An aspartate, one helical turn from a phenylalanine, marked the site on the target, a bacterial carrier domain-containing protein. The binder was an antibody Fv. Every structure and binding outcome here came from computation rather than experiment.

Target sequence: MDPAVRTFVDDIDATIRRFVRVPFTDASTLAEIGLDSLTTLRVVAALVPDGDREIDLAELADLKTLGQFRAWVAGQVTR

Starting Fv: VH: EVTLKESGPALVKPTQTLTLTCTFSGFPLNYGFEAIGWIRQPPGKALEWLANIWANDRKYYNPSLKNRLTISKDTSKNQVVLTMTNMDPVDTATYYCARAVGRAPLVWGQGTMVTVSS VL: DIQMTQSPSSLSASVGDRVTITCLASEDIYDKLAWYQQKPGKAPKLLIYAADILESGVPSRFSGSGSGTDYTLTISSLQPEDFATYYCQQYLSNSPTFGGGTKVEIK

The two are predicted to dock like this:
């Protein structure tokens, strides 16, 4: 595995563990791990700095799994 | 193996423009969470971040130096170029480029010493 | 701009000592904190990211801790190769900043 991918995944997981007390995998749903809308925004704020970026709440609401959430965060960092 | 190497002049006169090139290998700069960053260190002093360029060409600059810096990349050549205008003796430093994940440098080049004097 | 205040600026220690270095952020950085080791004439080397995750190949005597604004690097039993300058860095913002560094010297 590319060290950069490992580091990125570790950084996301470390941030999520500040807000989520249960075990999780890529297949875990955001609902089952307790990431409601407000908690998800707190995680996003920690992973994707504010800057000039506008967060699309509709995109965020469409995410179902942690794997989808990680992919979404990666896209926010590059846009 | 990931490597980065800085190149450019060792000596620059005050008011001149410094151009530094970072040549990297072992990764294609494809991940949206990746950037190439520039950091400098005056002799005996702390590290100072200068600029980042992301894989999608988004650019960020140290606010105190923003009007003097320009960063660009040519991914076909695996190069990132930093330009710094109006050099002054206080800009004497070792300049590093680095592969960053998010905004944290993971792998650093060896650095290149740039001296600014008359 | 998020300021990072690192302390102490230098310390003297013996091989085998437990060493702690502190980094204080001017605001919550959400564990987006890295630690680097730099030896004279060399580029910095990443030791720890996400406040407490050890980079691959870094000896287990290095550990990171803290949250919010207060972060600590610990070397549990100092070795001869650990005499170096250590830097913290926040990477939360689009303007990452480094601490002033801590030089660890032989006593």
């Amino acid at each position: 595995m590319d060290p950069a991918v490992r580091t990125f995944v570790d950084d996301i997981d470390a941030t999520i563990r500040r807000f989520v007390r249960v075990p999780f995998t890529d297949a875990s749903t955001l609902a089952e791990i307790g990431l409601d809308s407000l908690t998800t925004l707190r995680v996003v704020a920690a992973l994707v700095p504010d800057g000039d970026r506008e967060i699309d709440l509709a995109e965020l609401a469409d995410l179902k799994t942690l794997g989808q959430f990680r992919a979404w965060v990666a896209g926010q960092v590059t846009r | 193996e990931v490597t980065l190497k800085e190149s450019g002049p060792a000596l620059v006169k005050p008011t001149q423009t410094l151009t530094l090139t970072c040549t990297f290998s072992g990764f294609p700069l494809n991940y949206g969470f990746e950037a190439i960053g520039w950091i400098r260190q005056p002799p005996g002093k702390a590290l100072e971040w200068l600029a980042n360029i992301w894989a999608n060409d988004r650019k960020y600059y140290n606010p105190s130096l923003k009007n003097r810096l320009t960063i660009s990349k040519d991914t076909s050549k695996n190069q990132v170029v930093l330009t710094m205008t109006n050099m002054d003796p206080v800009d004497t430093a070792t300049y590093y480029c680095a592969r960053a994940v998010g905004r944290a440098p993971l792998v650093w080049g060896q650095g290149t010493m740039v001296t600014v004097s008359s | 701009d998020i300021q990072m205040t690192q302390s102490p600026s230098s310390l003297s220690a013996s091989v085998g000592d437990r060493v702690t270095i502190t980094c204080l952020a001017s605001e919550d950085i959400y564990d987006k904190l890295a630690w680097y080791q730099q030896k004279p004439g060399k580029a910095p080397k990443l030791l720890i990211y996400a406040a407490d995750i050890l980079e691959s190949g870094v000896p287990s005597r290095f550990s990171g801790s803290g949250s919010g604004t207060d972060y600590t690097l610990t070397i549990s039993s100092l070795q001869p190769e650990d005499f170096a300058t250590y830097y913290c860095q926040q990477y939360l913002s689009n303007s990452p900043t480094f601490g002033g560094g801590t030089k660890v010297e032989i006593k």

HC and LC denote the binder's heavy and light chains, each numbered sequentially rather than by an antibody scheme. Each round applied its swaps to the template, the best design up to that point.

Round 1 examined HC G32N + HC G102R + LC S56W, and the result was a large predicted gain over the start, which could not be placed reliably on the target. HC Arg102, in CDR-H3, lay against target Phe8 and Leu47, formed a salt bridge with Asp11 and hydrogen-bonded to the Leu47 backbone. Arginine suits such a mixed surface, having a long nonpolar stem and a charged tip. HC Asn32 in CDR-H1 bonded to the backbone of target Thr78, while LC Trp56 in CDR-L2 only grazed target Arg6. No swap could be credited alone, and all three entered the template.

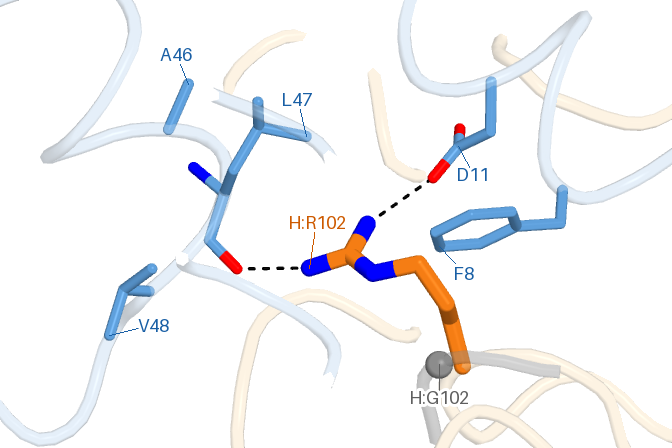
HC G102R is shown with the old side chain gray, the new one orange, and target Phe8, Asp11, Ala46, Leu47 and Val48 blue. Throughout, dashed lines are the polar contacts of just the one model drawn; a bond that most other predictions lack is treated as absent in the text.

In round 2, predicted binding after HC Y31L + HC F33W + HC N56Q was weaker. In CDR-H1, HC Tyr31 had rested on target Val5, which the smaller leucine scarcely reached. HC Trp33 kept the phenylalanine's contacts with target Ala4, Val5 and Phe8 but lost Thr78, and HC Asn32 lost its hydrogen bond there too. HC 56 stayed peripheral. A poorer CDR-H1 fit seemed the likeliest cause.

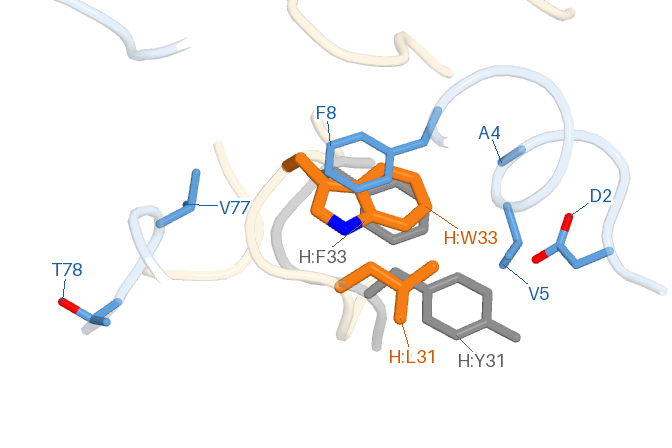
HC F33W + HC Y31L are shown beside target Ala4, Val5, Phe8 and Thr78.

Round 3 model output for LC D31N + LC S93G: impaired binding. In CDR-L1, the salt bridge from LC Asp31 to target Arg18 became a hydrogen bond from a neutral amide, and LC Gly93 gave up a faint contact with target Pro49. The lost charge pairing may have outweighed a new salt bridge between HC Arg58 and target Asp52.

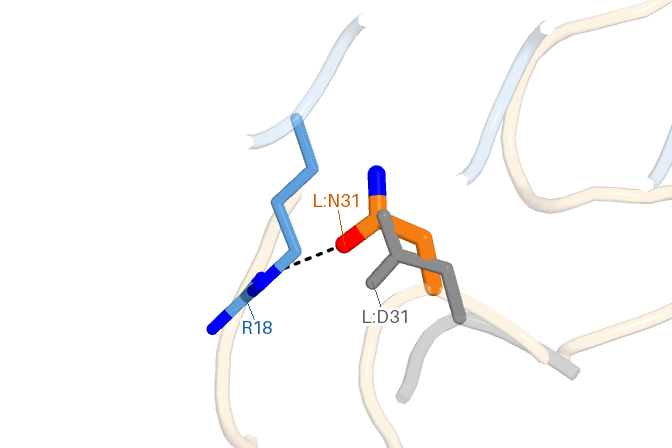
LC D31N is shown beside target Arg18.

Round 4 logged HC F33Y + LC Y30V + LC K32H, and predicted affinity worsened sharply. No reliable placement remained to inspect. In the template, HC Phe33 had covered the nonpolar patch around target Phe8, LC Tyr30 had leaned on target Ala46, and LC Lys32 had paired with target Asp11 and bonded to Thr15. An added hydroxyl, a lost ring or a lost charge could each have contributed.

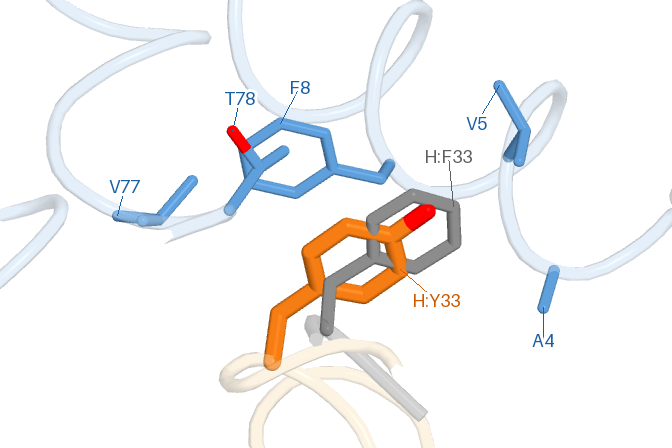
HC F33Y is shown with target Ala4, Val5, Phe8, Val77 and Thr78.

LC E55Q was worth a look in round 5, because it impaired modelled binding. LC Glu55 in CDR-L2 had formed a salt bridge with target Arg6, whereas glutamine merely brushed Thr7. HC Asn32 and Phe33 also let go of target Thr78. New HC contacts with target Val77, Pro49 and Asp52 apparently did not compensate.

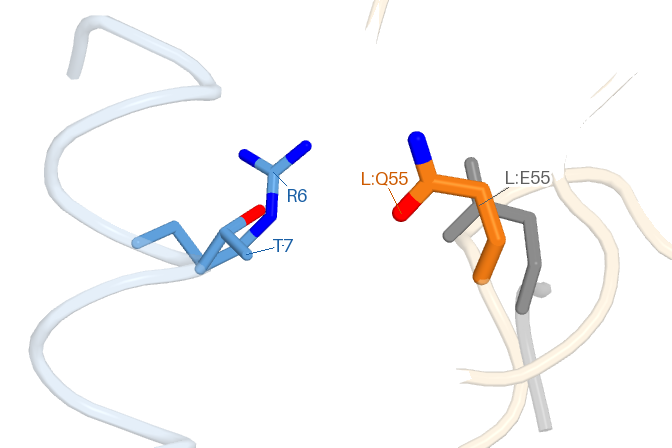
LC E55Q is shown with target Arg6 and Thr7.

Round 6 examined HC A104M + LC E55Q, and the result was a predicted gain over the template. HC Met104 in CDR-H3 just reached target Thr7, where alanine had made no lasting contact, and LC Gln55 again gave up the salt bridge to target Arg6. Since LC E55Q alone had hurt, the comparison pointed to the methionine, perhaps because its long, flexible chain filled a gap. Both swaps were carried forward.

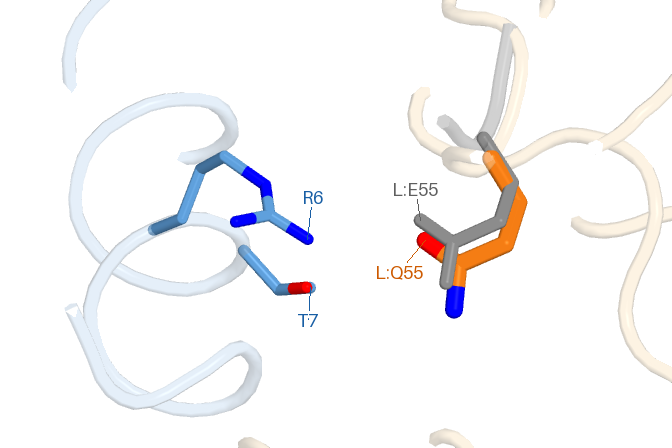
LC E55Q is drawn beside target Arg6 and Thr7.

In round 7, computed binding after HC N32G + HC R103N + LC L92D was weaker. HC Gly32 kept little of the asparagine's contact with target Thr78. HC Arg103 in CDR-H3 had bonded to the backbone of target Leu47 and lain against Pro49, and LC Leu92 in CDR-L3 had covered target Ala46. Neither replacement held on to the target, so the loss could not be assigned to one swap.

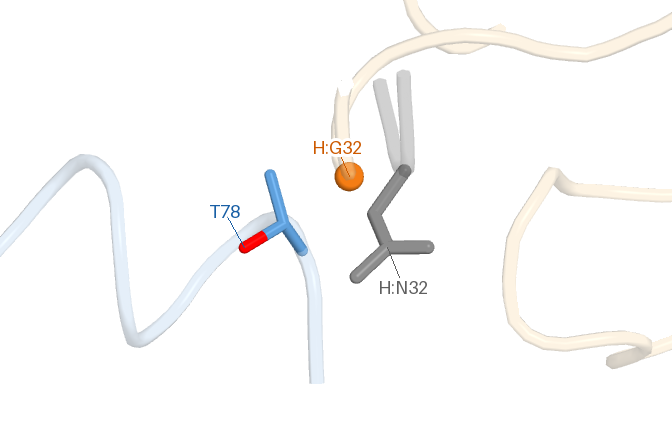
HC N32G is shown beside target Thr78.

Round 8 model output for HC A100V: improved binding. Neither alanine nor valine at this CDR-H3 position kept contact with the target, but HC Trp54 and Arg102 newly engaged the target's last residue, Arg79. The branched valine may have steadied the loop and helped indirectly. It joined the template.

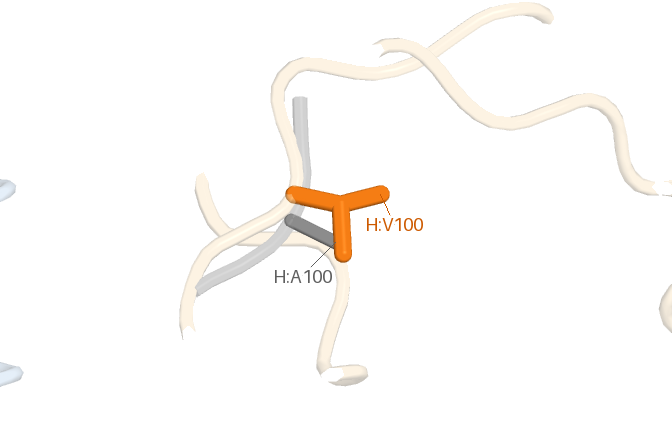
HC A100V is shown with no target residue near enough to draw.

Round 9 logged HC V101I + LC K32E, and predicted affinity fell steeply. LC Glu32 in CDR-L1 retained the hydrogen bond to target Thr15, but put a negative charge near Asp11, where lysine had made a salt bridge. HC Ile101 stayed on target Ala4 and Phe8 but lost Thr7, and HC Trp54 and Tyr60 released target Arg79. Repulsion was a plausible cause, though it was not tested alone.

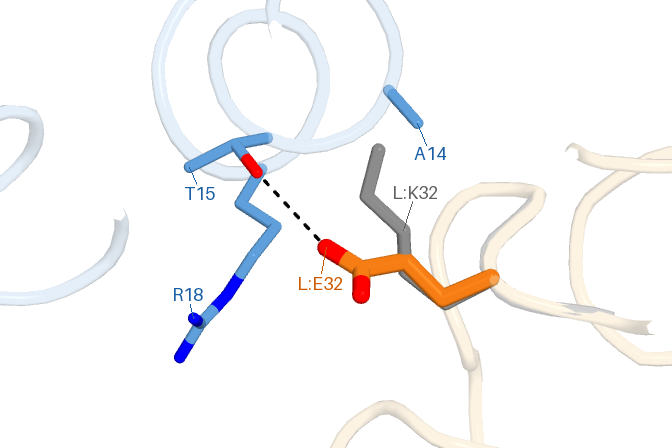
LC K32E is shown with target Ala14, Thr15 and Arg18, the old binder laid onto the new pose.

HC R103Q + LC K32F merited a look in round 10, because the pair greatly impaired modelled binding. LC Phe32 lay against target Asp11, Ala46 and Leu47, but its ring could supply neither the lysine's charge nor its hydrogen bonds. HC Gln103 lost the bond that arginine had by then made to the backbone of target Arg79. Nonpolar contact seemed a poor substitute for these polar links.

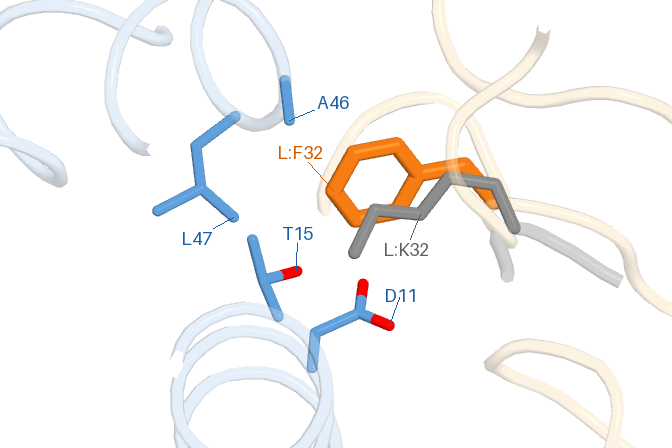
LC K32F is shown among target Asp11, Thr15, Ala46 and Leu47.

Round 11 examined HC E34F, and the result was predicted parity with the template. Neither side chain at this CDR-H1 position engaged the target consistently. Other HC residues gained contacts with target Thr78 and the Arg79 backbone, while some packing on Ala4, Val5 and Arg79 disappeared. These shifts may have cancelled, and the swap was not kept.

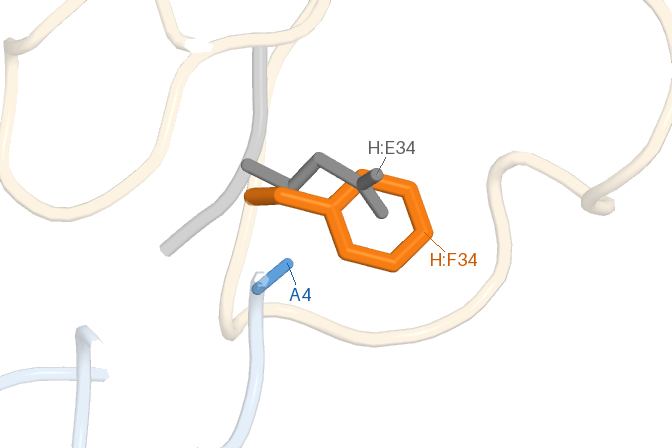
HC E34F is shown near target Ala4.

In round 12, expected binding after HC L29F + HC R103N + LC L92E was much weaker. HC 29 stayed off the interface. HC Asn103 lost the backbone bond to target Arg79, and LC Glu92 abandoned target Ala46, whose methyl group offers a carboxylate little. Removing the like charge that HC Arg103 had held near target Arg79 evidently did not offset the losses.

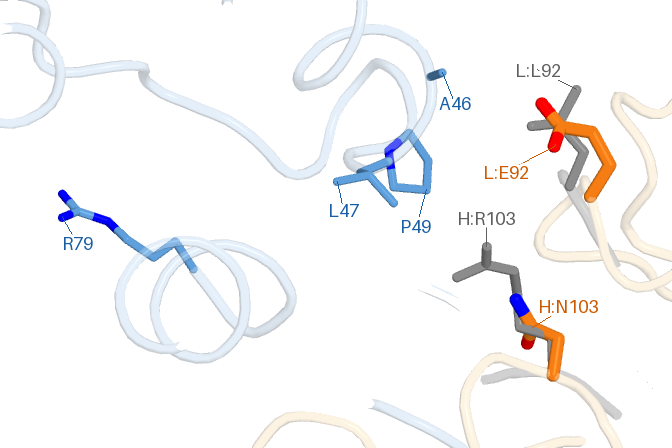
HC R103N + LC L92E are shown with target Ala46, Leu47, Pro49 and Arg79.

Round 13 model output for HC N32G + LC Q55E + LC W56S: severely impaired binding. All three swaps restored starting residues, yet LC Glu55 did not recover its salt bridge to target Arg6. These positions touched the target faintly at most, before and after, so their own contacts did not explain the drop. Elsewhere, HC Trp54 and Tyr60 lost interactions with target Arg79.

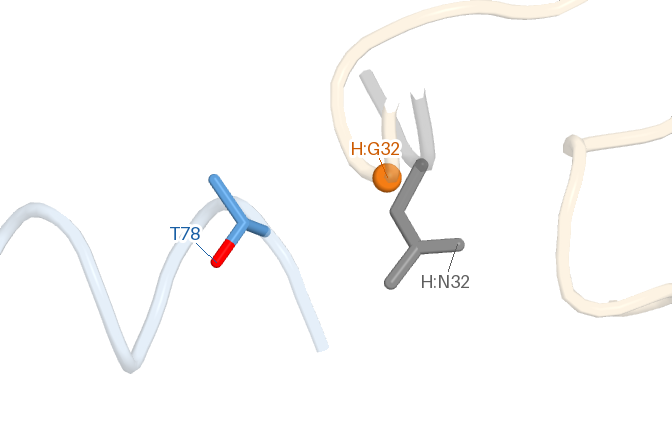
HC N32G is drawn next to target Thr78.

Round 14 logged LC K32H, and computed affinity worsened greatly. Histidine, shorter than lysine and mostly uncharged, settled against target Ala46 and bonded to its backbone, leaving Asp11 and Thr15. HC contacts with target Arg79 also fell away. This lone swap supported the inference that the position needed a long, positive side chain, which glutamate and phenylalanine had also failed to provide.

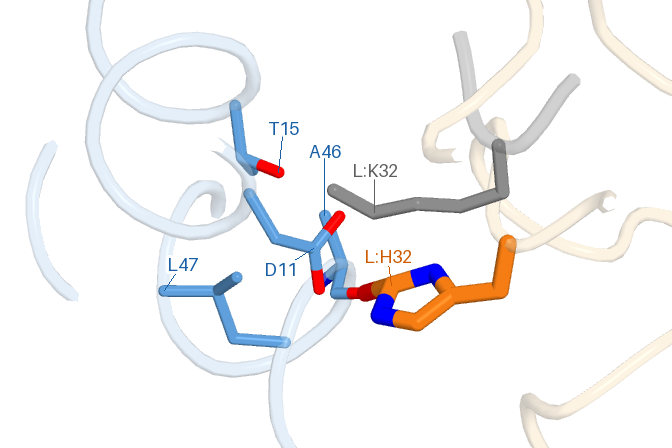
LC K32H is shown among target Asp11, Thr15, Ala46 and Leu47.

LC L92D was worth a look in round 15, because it badly impaired predicted binding. Aspartate lost the leucine's contact with target Ala46, and HC Trp54 and Tyr60 again loosened from target Arg79. An acid appeared ill suited to this nonpolar spot, in keeping with rounds 7 and 12.

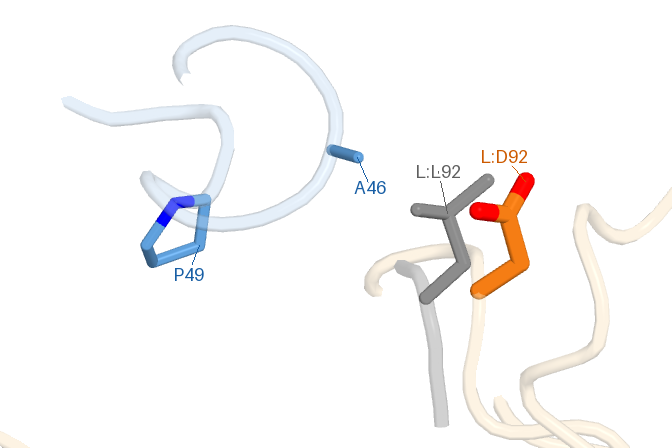
LC L92D is shown beside target Ala46 and Pro49.

Round 16 examined HC R102L + LC I53S + LC L92D, and the result was a large predicted loss. HC Leu102 still touched target Phe8 and Asp11, but lacked the arginine's salt bridge and backbone bonds. LC Ser53 in CDR-L2 lost the isoleucine's contact with target Asp10, and LC Asp92 again left target Ala46. Because LC L92D had been very damaging alone, the cost of the other swaps remained unknown.

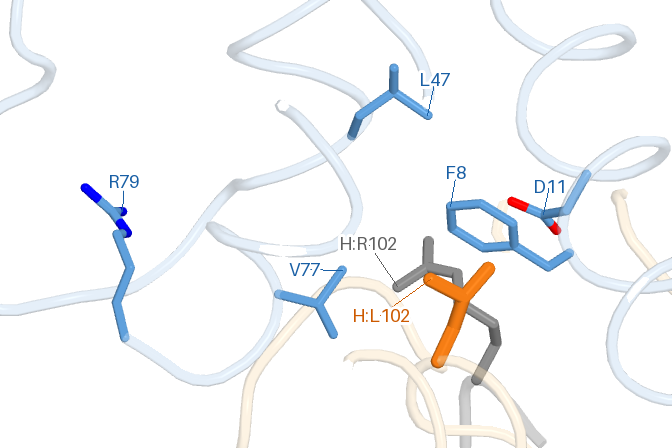
HC R102L is shown with target Phe8, Asp11, Leu47, Val77 and Arg79.

The best design overall was the round 8 template, carrying HC G32N + HC A100V + HC G102R + HC A104M + LC E55Q + LC S56W. Its predicted binding was far better than that of the start, with moderate confidence in the modelled interface.

Final Fv: VH: EVTLKESGPALVKPTQTLTLTCTFSGFPLNYNFEAIGWIRQPPGKALEWLANIWANDRKYYNPSLKNRLTISKDTSKNQVVLTMTNMDPVDTATYYCARVVRRMPLVWGQGTMVTVSS VL: DIQMTQSPSSLSASVGDRVTITCLASEDIYDKLAWYQQKPGKAPKLLIYAADILQWGVPSRFSGSGSGTDYTLTISSLQPEDFATYYCQQYLSNSPTFGGGTKVEIK

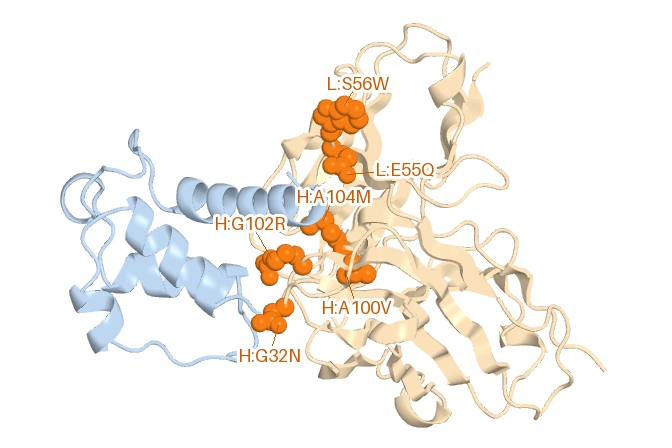
The whole final complex is shown with the target pale blue, the binder pale orange, and side chains that differ from the start as orange spheres.

The predictions favored long, positive side chains around target Asp11. The evidence was firmest for LC Lys32, while HC Arg102, which also spanned target Phe8 and Leu47, was never varied alone. They also favored nonpolar cover for target Ala46, most clearly from LC Leu92. Less directly, they supported HC Tyr31, Phe33 and Val101 over the patch of target Ala4, Val5 and Phe8, an acid at LC 31 facing target Arg18, and arginine at HC 103 reaching the target backbone.

Within CDR-H3, valine at HC 100 seemed to help indirectly, and methionine at HC 104 ended up against target Thr7. Contacts from HC Trp54 and Tyr60 to target Arg79 often vanished in poorer variants, though the tryptophan's also vanished in a neutral one. The clearest things to avoid, on these predictions, were removing the positive charge at LC 32 and placing an acid at LC 92.